# Tuning a minibinder against a DinB-like protein

The target is a DinB-like domain-containing protein from Deinococcus, and the sequence shown may be just one domain of it. Its binding site combines helices, strands and loops, with aromatic side chains set among charged ones.

Target sequence: MNEVLKEFQETLESAHQKLYAMPAALTDAPWAQGKWTRKQVLGHLIDSASTNHQRFVRGQLADHAVIPGYHPDAWVEVQKYQELPWLTILNLWYAYNQHLLGIASKIPAEKYGNVIQIAGETFEAPLQWWVTDYVRHLRHHLGQIFSGLDSDDTTSG

Starting binder, 74 residues: MTEDEKIFEEILDKAEEMLDNGESANTVKRFIQYYGEENNNEDLLAVAKAYDEFYGDDDEEILREILEKFFEAR

In silico complex, binder last:
């Protein structure tokens, strides 16, 4: 768990600097042809933070928590992240994730084994695994936001 | 068949069953990721990684294509 929390903290600090320096034209552009814009991806990361806020808190309050899933595309569409200023999206994303890092860092070790399941689905896993999966998902989507910067350079690999 | 190969086949069969029962592609990917980690199974982790590389949405069609490719490559 400590390695995951260190990775979480380092990811937030590194990404925050790069996101803050992002040229406005790139924030409005898709990260790849036919995909979400960077505003939409970062907005999706706010939605992921909101959902995992429920998992991180409720997973400490019950031995087995059944928590609603969400529909990523529908949520991005309804919230119209594309129409927001980049800094509005960025500031909420960063502040919310700083709060989640604080929550995750204070989970008592005896709570790591509490089970979380998405309502209506059969998969379940310990709270500790959901924290690890959150950081993996966060890093994955940040990779999408940053990888589009090299989309025209096929010779670099 | 090695123990890793048995686990791989069992988990991918279950993953297809979960999709057939209407579970989301994201949940099925989590299932594969979880058991890949629990069993230190590199082939399962490769499936989860392949889905992540093509993931733009909760995409059942892409996940089924990936599962099929990994079954056939065995």
């Amino acid at each position: 768990m400590n390695e995951v929390l260190k990775e979480f903290q380092e990811t937030l600090e590194s990404a925050h600097q790069k996101l803050y320096a992002m040229p406005a034209a790139l924030t409005d552009a898709p990260w790849a042809q036919g995909k979400w814009t960077r505003k939409q991806v970062l907005g999706h990361l706010i939605d992921s933070a909101s959902t995992n806020h429920q998992r991180f808190v409720r997973g400490q309050l019950a031995d087995h928590a059944v928590i609603p899933g969400y529909h990523p595309d529908a949520w991005v569409e309804v919230q119209k992240y594309q129409e927001l200023p980049w800094l509005t999206i960025l500031n909420l994303w960063y502040a919310y994730n700083q709060h989640l890092l604080g929550i995750a860092s204070k989970i008592p070790a005896e709570k790591y084994g509490n089970v979380i399941q998405i309502a209506g689905e059969t998969f379940e896993a310990p709270l500790q695994w959901w924290v690890t999966d959150y950081v993996r998902h966060l890093r994955h989507h940040l990779g999408q936001i940053f990888s589009g910067l090299d989309s025209d350079d096929t010779t670099s690999g | 068949m090695t123990e890793d190969e048995k686990i791989f086949e069992e988990i991918l069969d279950k993953a297809e069953e979960m999709l057939d029962n209407g579970e989301s592609a994201n949940t099925v990917k989590r299932f594969i990721q979880y058991y890949g980690e629990e069993n230190n199974n590199e082939d399962l982790l490769a499936v989860a990684k392949a889905y992540d590389e093509f993931y733009g949405d909760d995409d059942e069609e892409i996940l089924r294509e990936i599962l099929e490719k990994f079954f056939e490559a065995r």

Nothing here is measured in a laboratory: both the structures and the effects of the substitutions are computed.

The binder lays helix 2 across target F123 and W129, while the preceding loop meets target E121 and T122. Helix 3 and the loop after it lie near target H140 and D73. Each mutant is made from, and compared with, the best design so far.

## R30K

Binder R30, in helix 2, rests against target F123, W129 and W130 and forms a salt bridge with D133, but also lies near the positive R55. If we introduce R30K, the model predicts tighter binding.

Lysine keeps the aromatic contacts and the salt bridge, while binder T27 gains contact with target I118. Its smaller charged tip may fit better and, in this model, sits clear of target R55. R30K is carried forward.

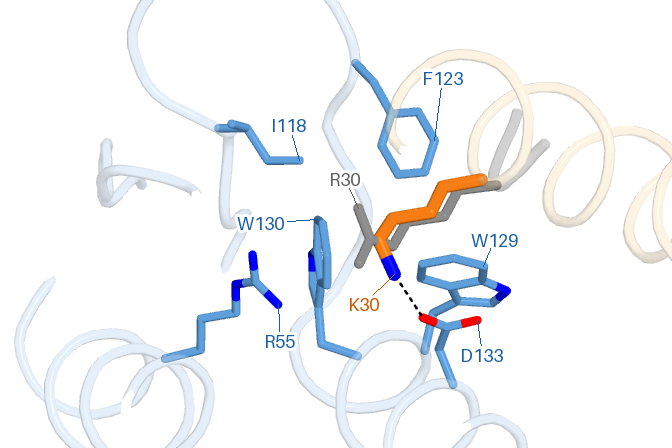
R30K among target R55, F123, W129, W130 and D133, with the old side chain gray, the new one orange and target residues blue. Here and below, any dashes link polar atoms that lie close in one sampled model; a bond that most other predictions lack is treated as absent in the text.

## Y55D and K69E

Binder Y55, in the loop after helix 3, touches target K35, H141 and Q144; K69, in helix 4, has no lasting target contact. The predicted outcome of Y55D with K69E is a gain in binding.

D55 forms a salt bridge with target K35, hydrogen-bonds to Q144 and touches W31. E69 stays off the interface. The new charge pair is a plausible cause, though the substitutions are not tested separately. Both are kept.

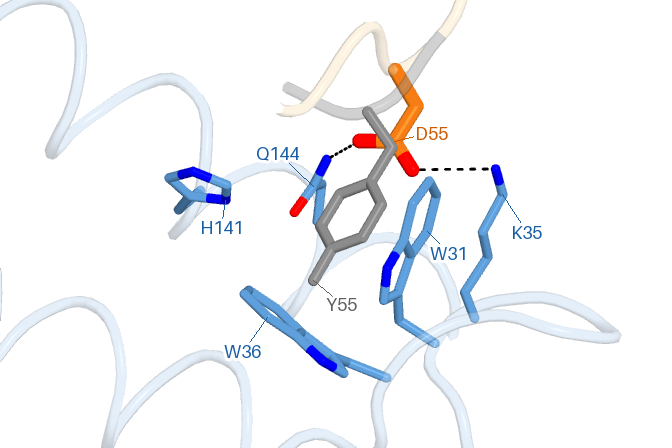
Y55D with target W31, K35, H141 and Q144.

## D52E

Binder D52, in helix 3, lies against target H140. For D52E, the computed effect on complex formation is negligible.

The longer glutamate only grazes target R136 and H140, apparently offering nothing extra. D52 stays.

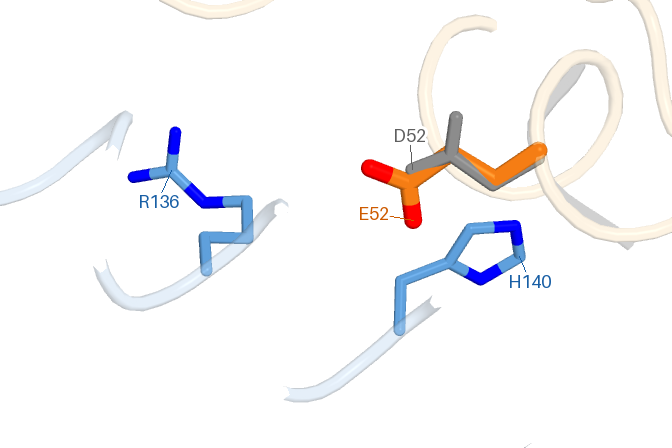
D52E beside target R136 and H140.

## M18V

Consider M18V, in binder helix 1, where methionine just brushes target T122. Relative to the best design so far, predicted affinity is lowered.

Valine brushes T122 too, so the contacts do not explain the loss. A short, branched side chain may support the binder's own helix less well. M18 is retained.

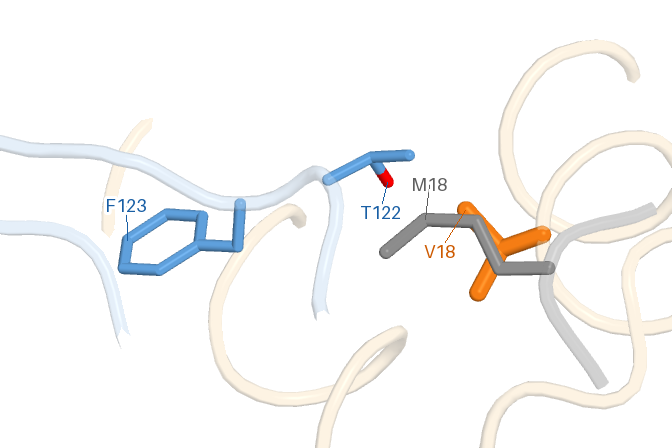
M18V near target T122 and F123.

## K30E and D57K

Binder K30 pairs with target D133 amid the aromatic rings, while D57, in the loop after helix 3, sits near the like-charged target D73. If we reverse both charges with K30E and D57K, we see much looser predicted binding.

E30 now faces the negative D133 and loses W130; K57 touches D73 without forming a salt bridge. Binder E37 and D55 also lose their salt bridges, although D52 gains one with target R136. Repulsion at position 30 is a likely contributor, but either substitution could matter. Neither is kept.

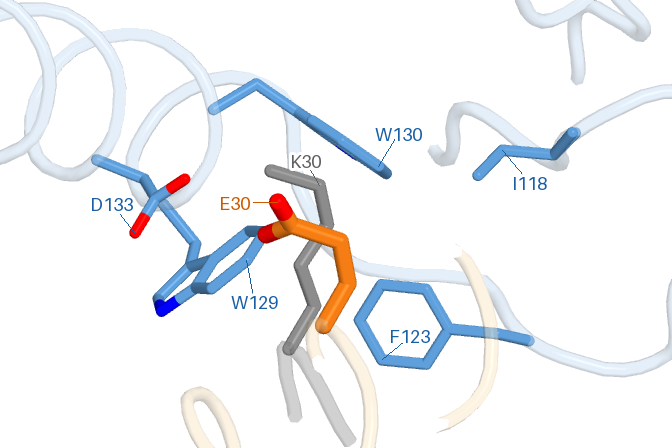
K30E with target F123, W129, W130 and D133.

## K30A and Y34A

Binder Y34 lies one helical turn from K30 and covers target F123, A125, P126 and W129. K30A and Y34A shorten both side chains to methyl groups. The predicted outcome is a large loss of binding.

The model cannot place this mutant reliably, so its contacts are unknown. Together, the two long side chains probably supply much of the buried surface. Both are retained.

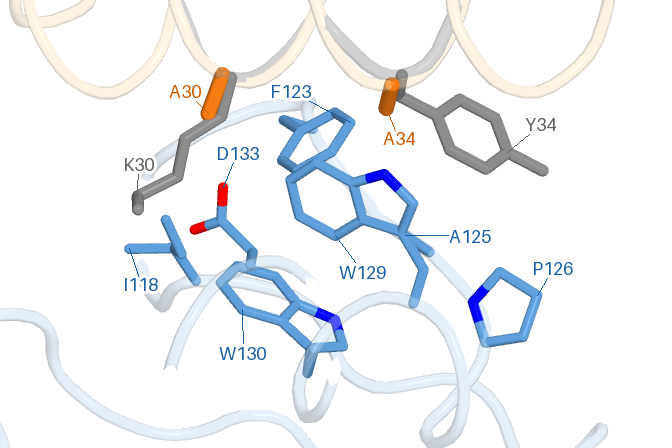
K30A and Y34A, overlaid on the earlier design's pose, with target F123, P126, W129 and D133.

## E37D and D57H

Binder E37, in helix 2, hydrogen-bonds to target W129 and forms a salt bridge with R136; D57 still lies near target D73. With E37D and D57H, complex formation is predicted to improve.

D37 keeps both interactions with a shorter side chain. H57 touches target W36 and hydrogen-bonds to D73. Replacing a repulsion with a hydrogen bond could explain the gain, although the shorter acid may also help. Both are carried forward.

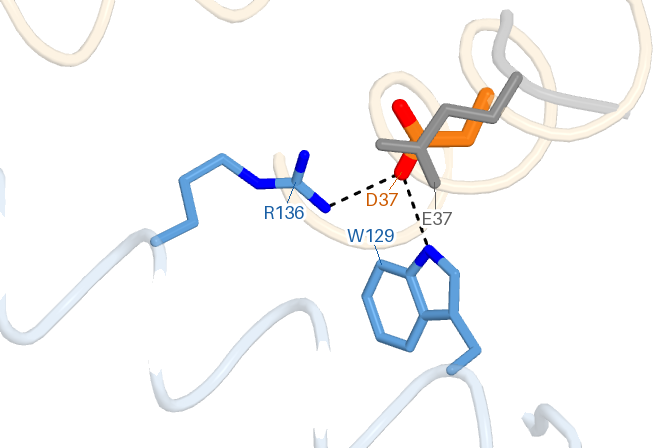
E37D with target W129 and R136.

## K30R and F31V

Consider K30R with F31V, which alters neighboring binder residues that both lie on target F123. Predicted affinity falls sharply.

R30 keeps the aromatic contacts but makes no salt bridge with D133, and binder T27 loses target I118. V31 still touches F123. Arginine has already fared worse than lysine here, and the small, branched valine may add to the cost by weakening the packing or the helix. The pair is discarded.

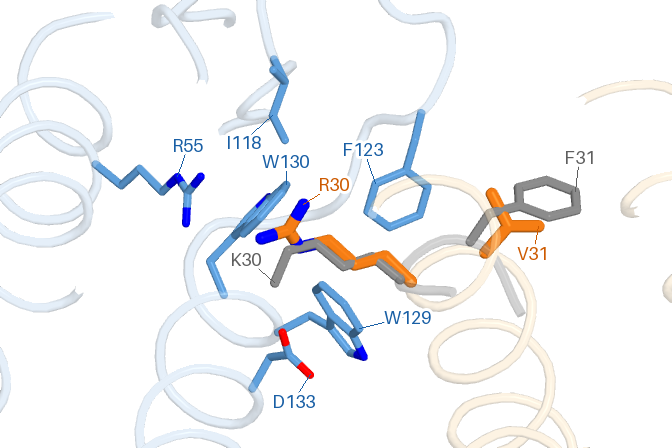
K30R and F31V with target I118, F123, W129, W130 and D133.

## E23D

Binder E23, in the loop before helix 2, lies against target E121 and T122 and hydrogen-bonds to the backbone and side chain of T122. If we introduce E23D, predicted binding holds steady.

Aspartate reproduces these contacts, including the closeness to the negative E121, so the extra length seems unnecessary. E23 stays.

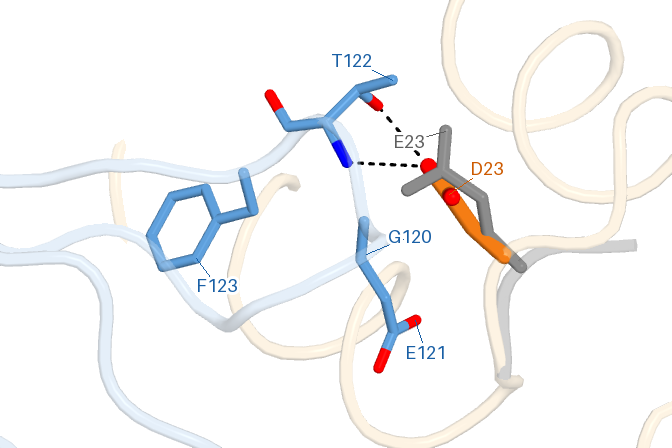
E23D beside target E121 and T122.

## E23S and D52V

E23S and D52V remove two binder acids, one bonded to target T122 and the other touching H140 and making a backbone hydrogen bond with it. The predicted outcome is a wash.

S23 gives up T122 for a hydrogen bond to target E121, while V52 touches H140 without the hydrogen bond. Neither acid appears essential, though opposing effects could cancel. The best design so far is unchanged.

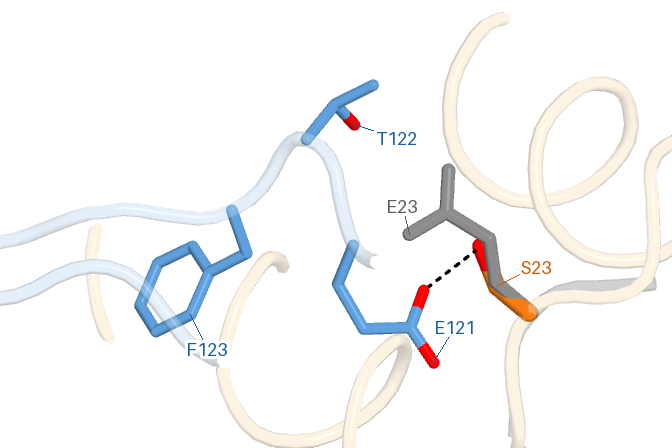
E23S with target E121, T122 and F123.

## H57Y

Binder H57 touches target W36 and hydrogen-bonds to D73. For H57Y, the computed effect on complex formation is a loss.

Tyrosine keeps W36, reaches target H44 and H141, and hydrogen-bonds to H141. However, the D73 bond disappears, and binder D55 loses target W31. The larger ring may displace this loop, so wider contact need not mean a better fit. H57 is retained.

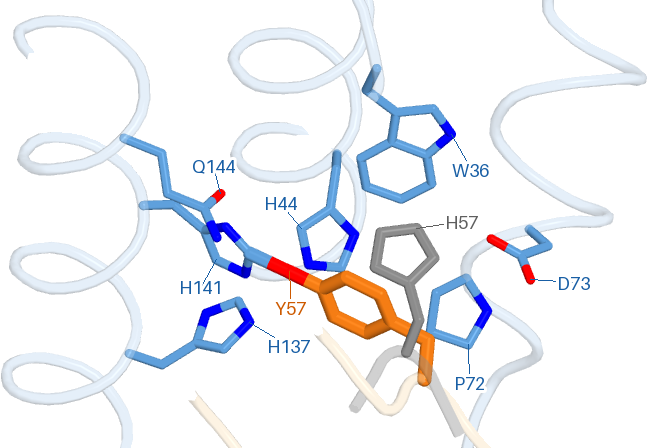
H57Y among target W36, H44, D73 and H141.

## D37Q and E53Q

Consider D37Q with E53Q. Binder D37 bonds to target W129 and R136, whereas E53, in helix 3, only grazes H140. Predicted affinity is greatly lowered.

Q37 keeps the W129 hydrogen bond but, being neutral, cannot form the salt bridge; Q53 has no lasting contact. Binder D52 pairs with R136 instead and leaves H140, while Q33 loses W129. The missing charge at position 37 is the likelier cause, though it is not isolated. Neither substitution is kept.

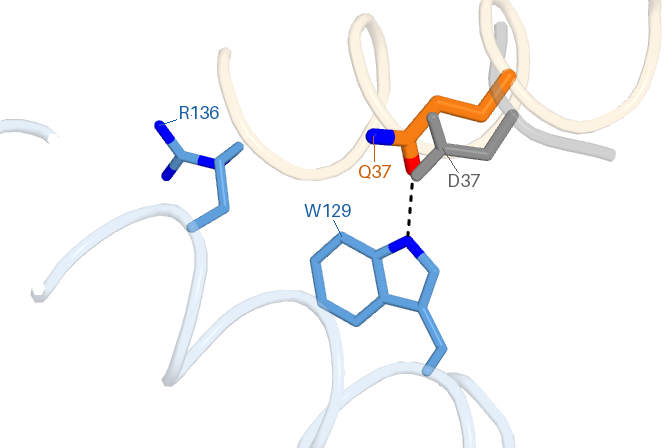
D37Q with target W129 and R136.

## S24E

Binder S24, in the loop before helix 2, hydrogen-bonds to target E121 through both backbone and side chain. If we introduce S24E, we see little change in predicted binding.

E24 keeps the backbone bond and lies against E121 despite their like charges, while binder T27 loses its hydrogen bond to E121. Added contact may offset these costs. S24 stays.

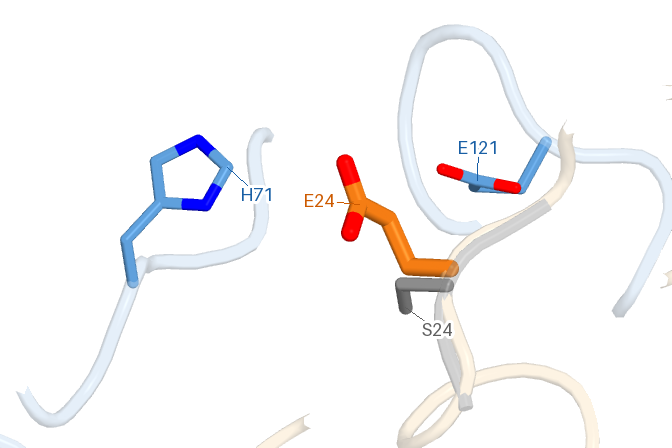
S24E near target H71 and E121.

## K30Y and D37E

Binder K30 and D37 form salt bridges with target D133 and R136, respectively. The predicted outcome of K30Y with D37E is a large loss of binding.

Y30 touches target I118, F123, W129 and W130 but offers D133 no positive charge. E37 preserves the bonds to W129 and R136, while binder Q33, D52 and D55 each lose contact. Because earlier designs accommodate E37, suspicion falls mainly on the bulky, neutral tyrosine. Both substitutions are discarded.

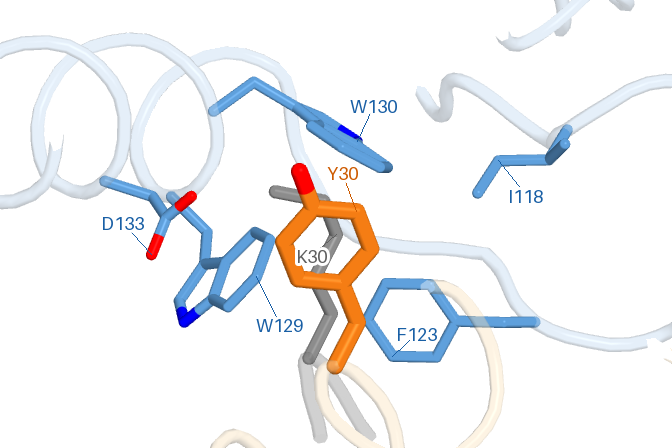
K30Y with target I118, F123, W129, W130 and D133.

## F54W

Binder F54, in helix 3, makes only glancing contact with target K35. F54W makes no appreciable difference to predicted complex formation.

Tryptophan finds no lasting partner on the target, suggesting that this position contributes little directly. F54 stays.

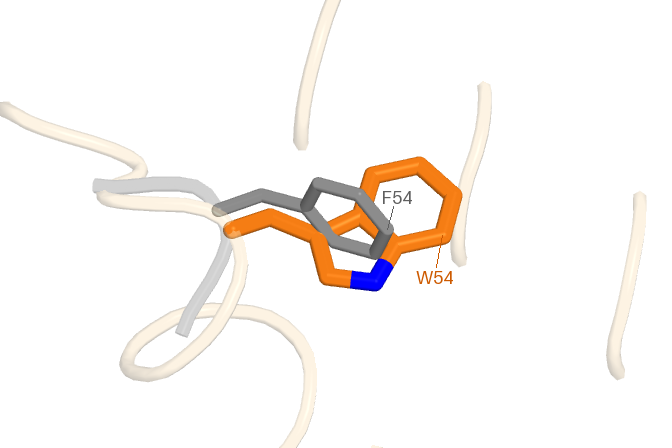
F54W, with no target residue close enough to be drawn.

## E23R and Y34L

Consider E23R with Y34L. Binder E23 bonds to target T122, and Y34 spans F123, A125, P126 and W129. Predicted affinity drops steeply.

R23 leaves E121 and T122 and hydrogen-bonds to the backbone of target G120. L34 loses P126, binder S24 loses its backbone bond to E121, and T27 loses I118. Leucine may cover the patch less well than a flat ring, but arginine may also disturb the loop. Neither is kept.

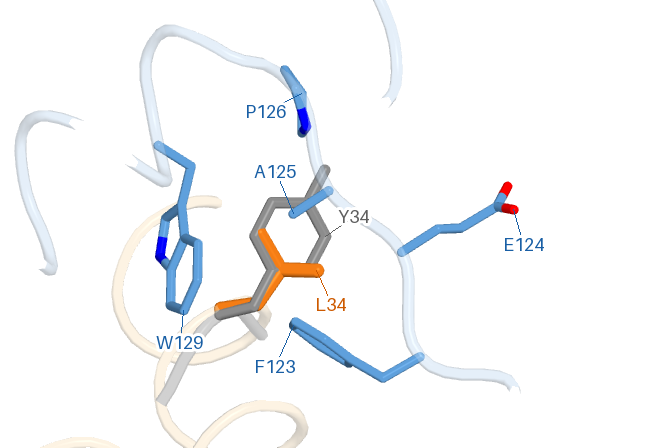
Y34L with target F123, A125, P126 and W129.

## F31L and E38T

In binder helix 2, F31 rests on target F123, and E38 has no lasting target contact. If we introduce F31L and E38T, predicted binding stays about level.

L31 still meets F123, and T38 stays off the interface. A sizable nonpolar side chain seems sufficient at position 31, even without a ring. The pair is not adopted.

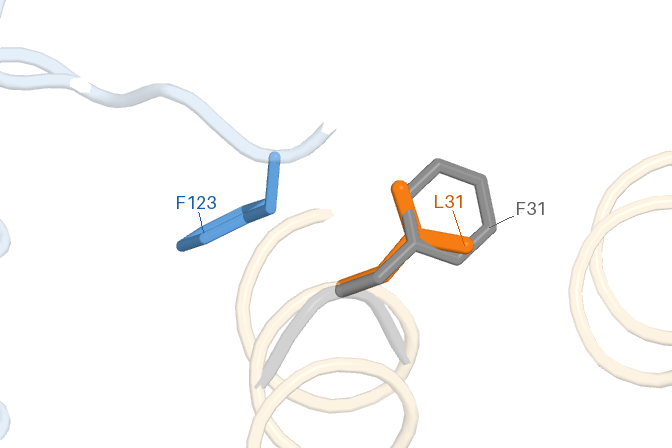
F31L beside target F123.

## T27L

Binder T27, in helix 2, touches target I118 and E121 and hydrogen-bonds to E121. The predicted outcome of T27L is neither gain nor loss.

Leucine touches both residues but cannot make that hydrogen bond, while binder M18 settles against target T122. Extra packing may compensate for the lost bond. T27 stays.

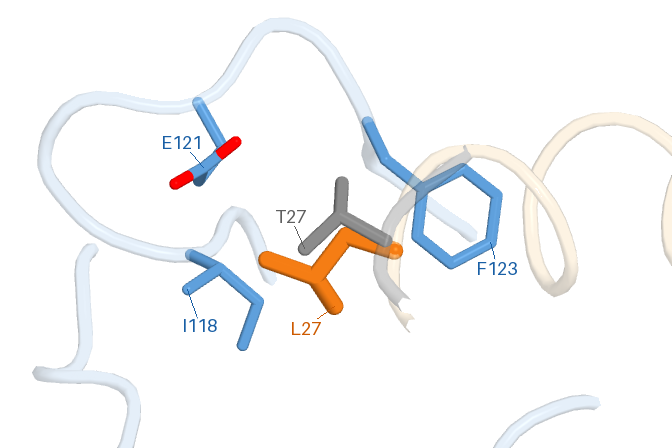
T27L with target I118, E121 and F123.

## The resulting design

The best design overall carries R30K, E37D, Y55D, D57H and K69E. It is predicted to bind far better than the starting binder, and its interface is modelled with confidence.

Final sequence: MTEDEKIFEEILDKAEEMLDNGESANTVKKFIQYYGDENNNEDLLAVAKAYDEFDGHDDEEILREILEEFFEAR

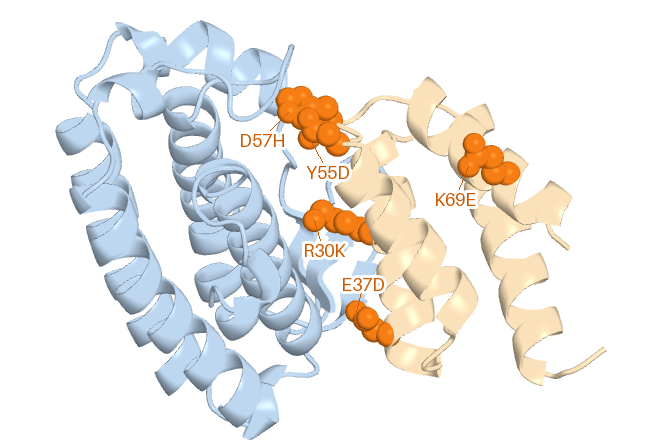
The final complex, with the target pale blue, the binder pale orange and the side chains that differ from the start as orange spheres.

## What this target wants from a binder

The predictions favor an interface centered on binder helix 2. Position 30 is best served by lysine, whose hydrocarbon stem lies against target F123, W129 and W130 while its charge meets D133. They also favor tyrosine at 34 to cover the patch around target P126, phenylalanine or leucine at 31 against F123, and an acid at 37 for W129 and R136.

In the loop after helix 3, the favored design has aspartate at 55, pairing with target K35, and histidine at 57, bonding to D73. Binder positions 23, 24, 27, 52 and 54 tolerate the modest changes tried without a predicted gain.

The predictions argue against arginine at 30, valine at 18 and tyrosine at 57. On the less certain evidence of paired substitutions, they also discourage removing or reversing the charge at 30, neutralizing 37, putting arginine at 23 or valine at 31, and shrinking the side chain at 34.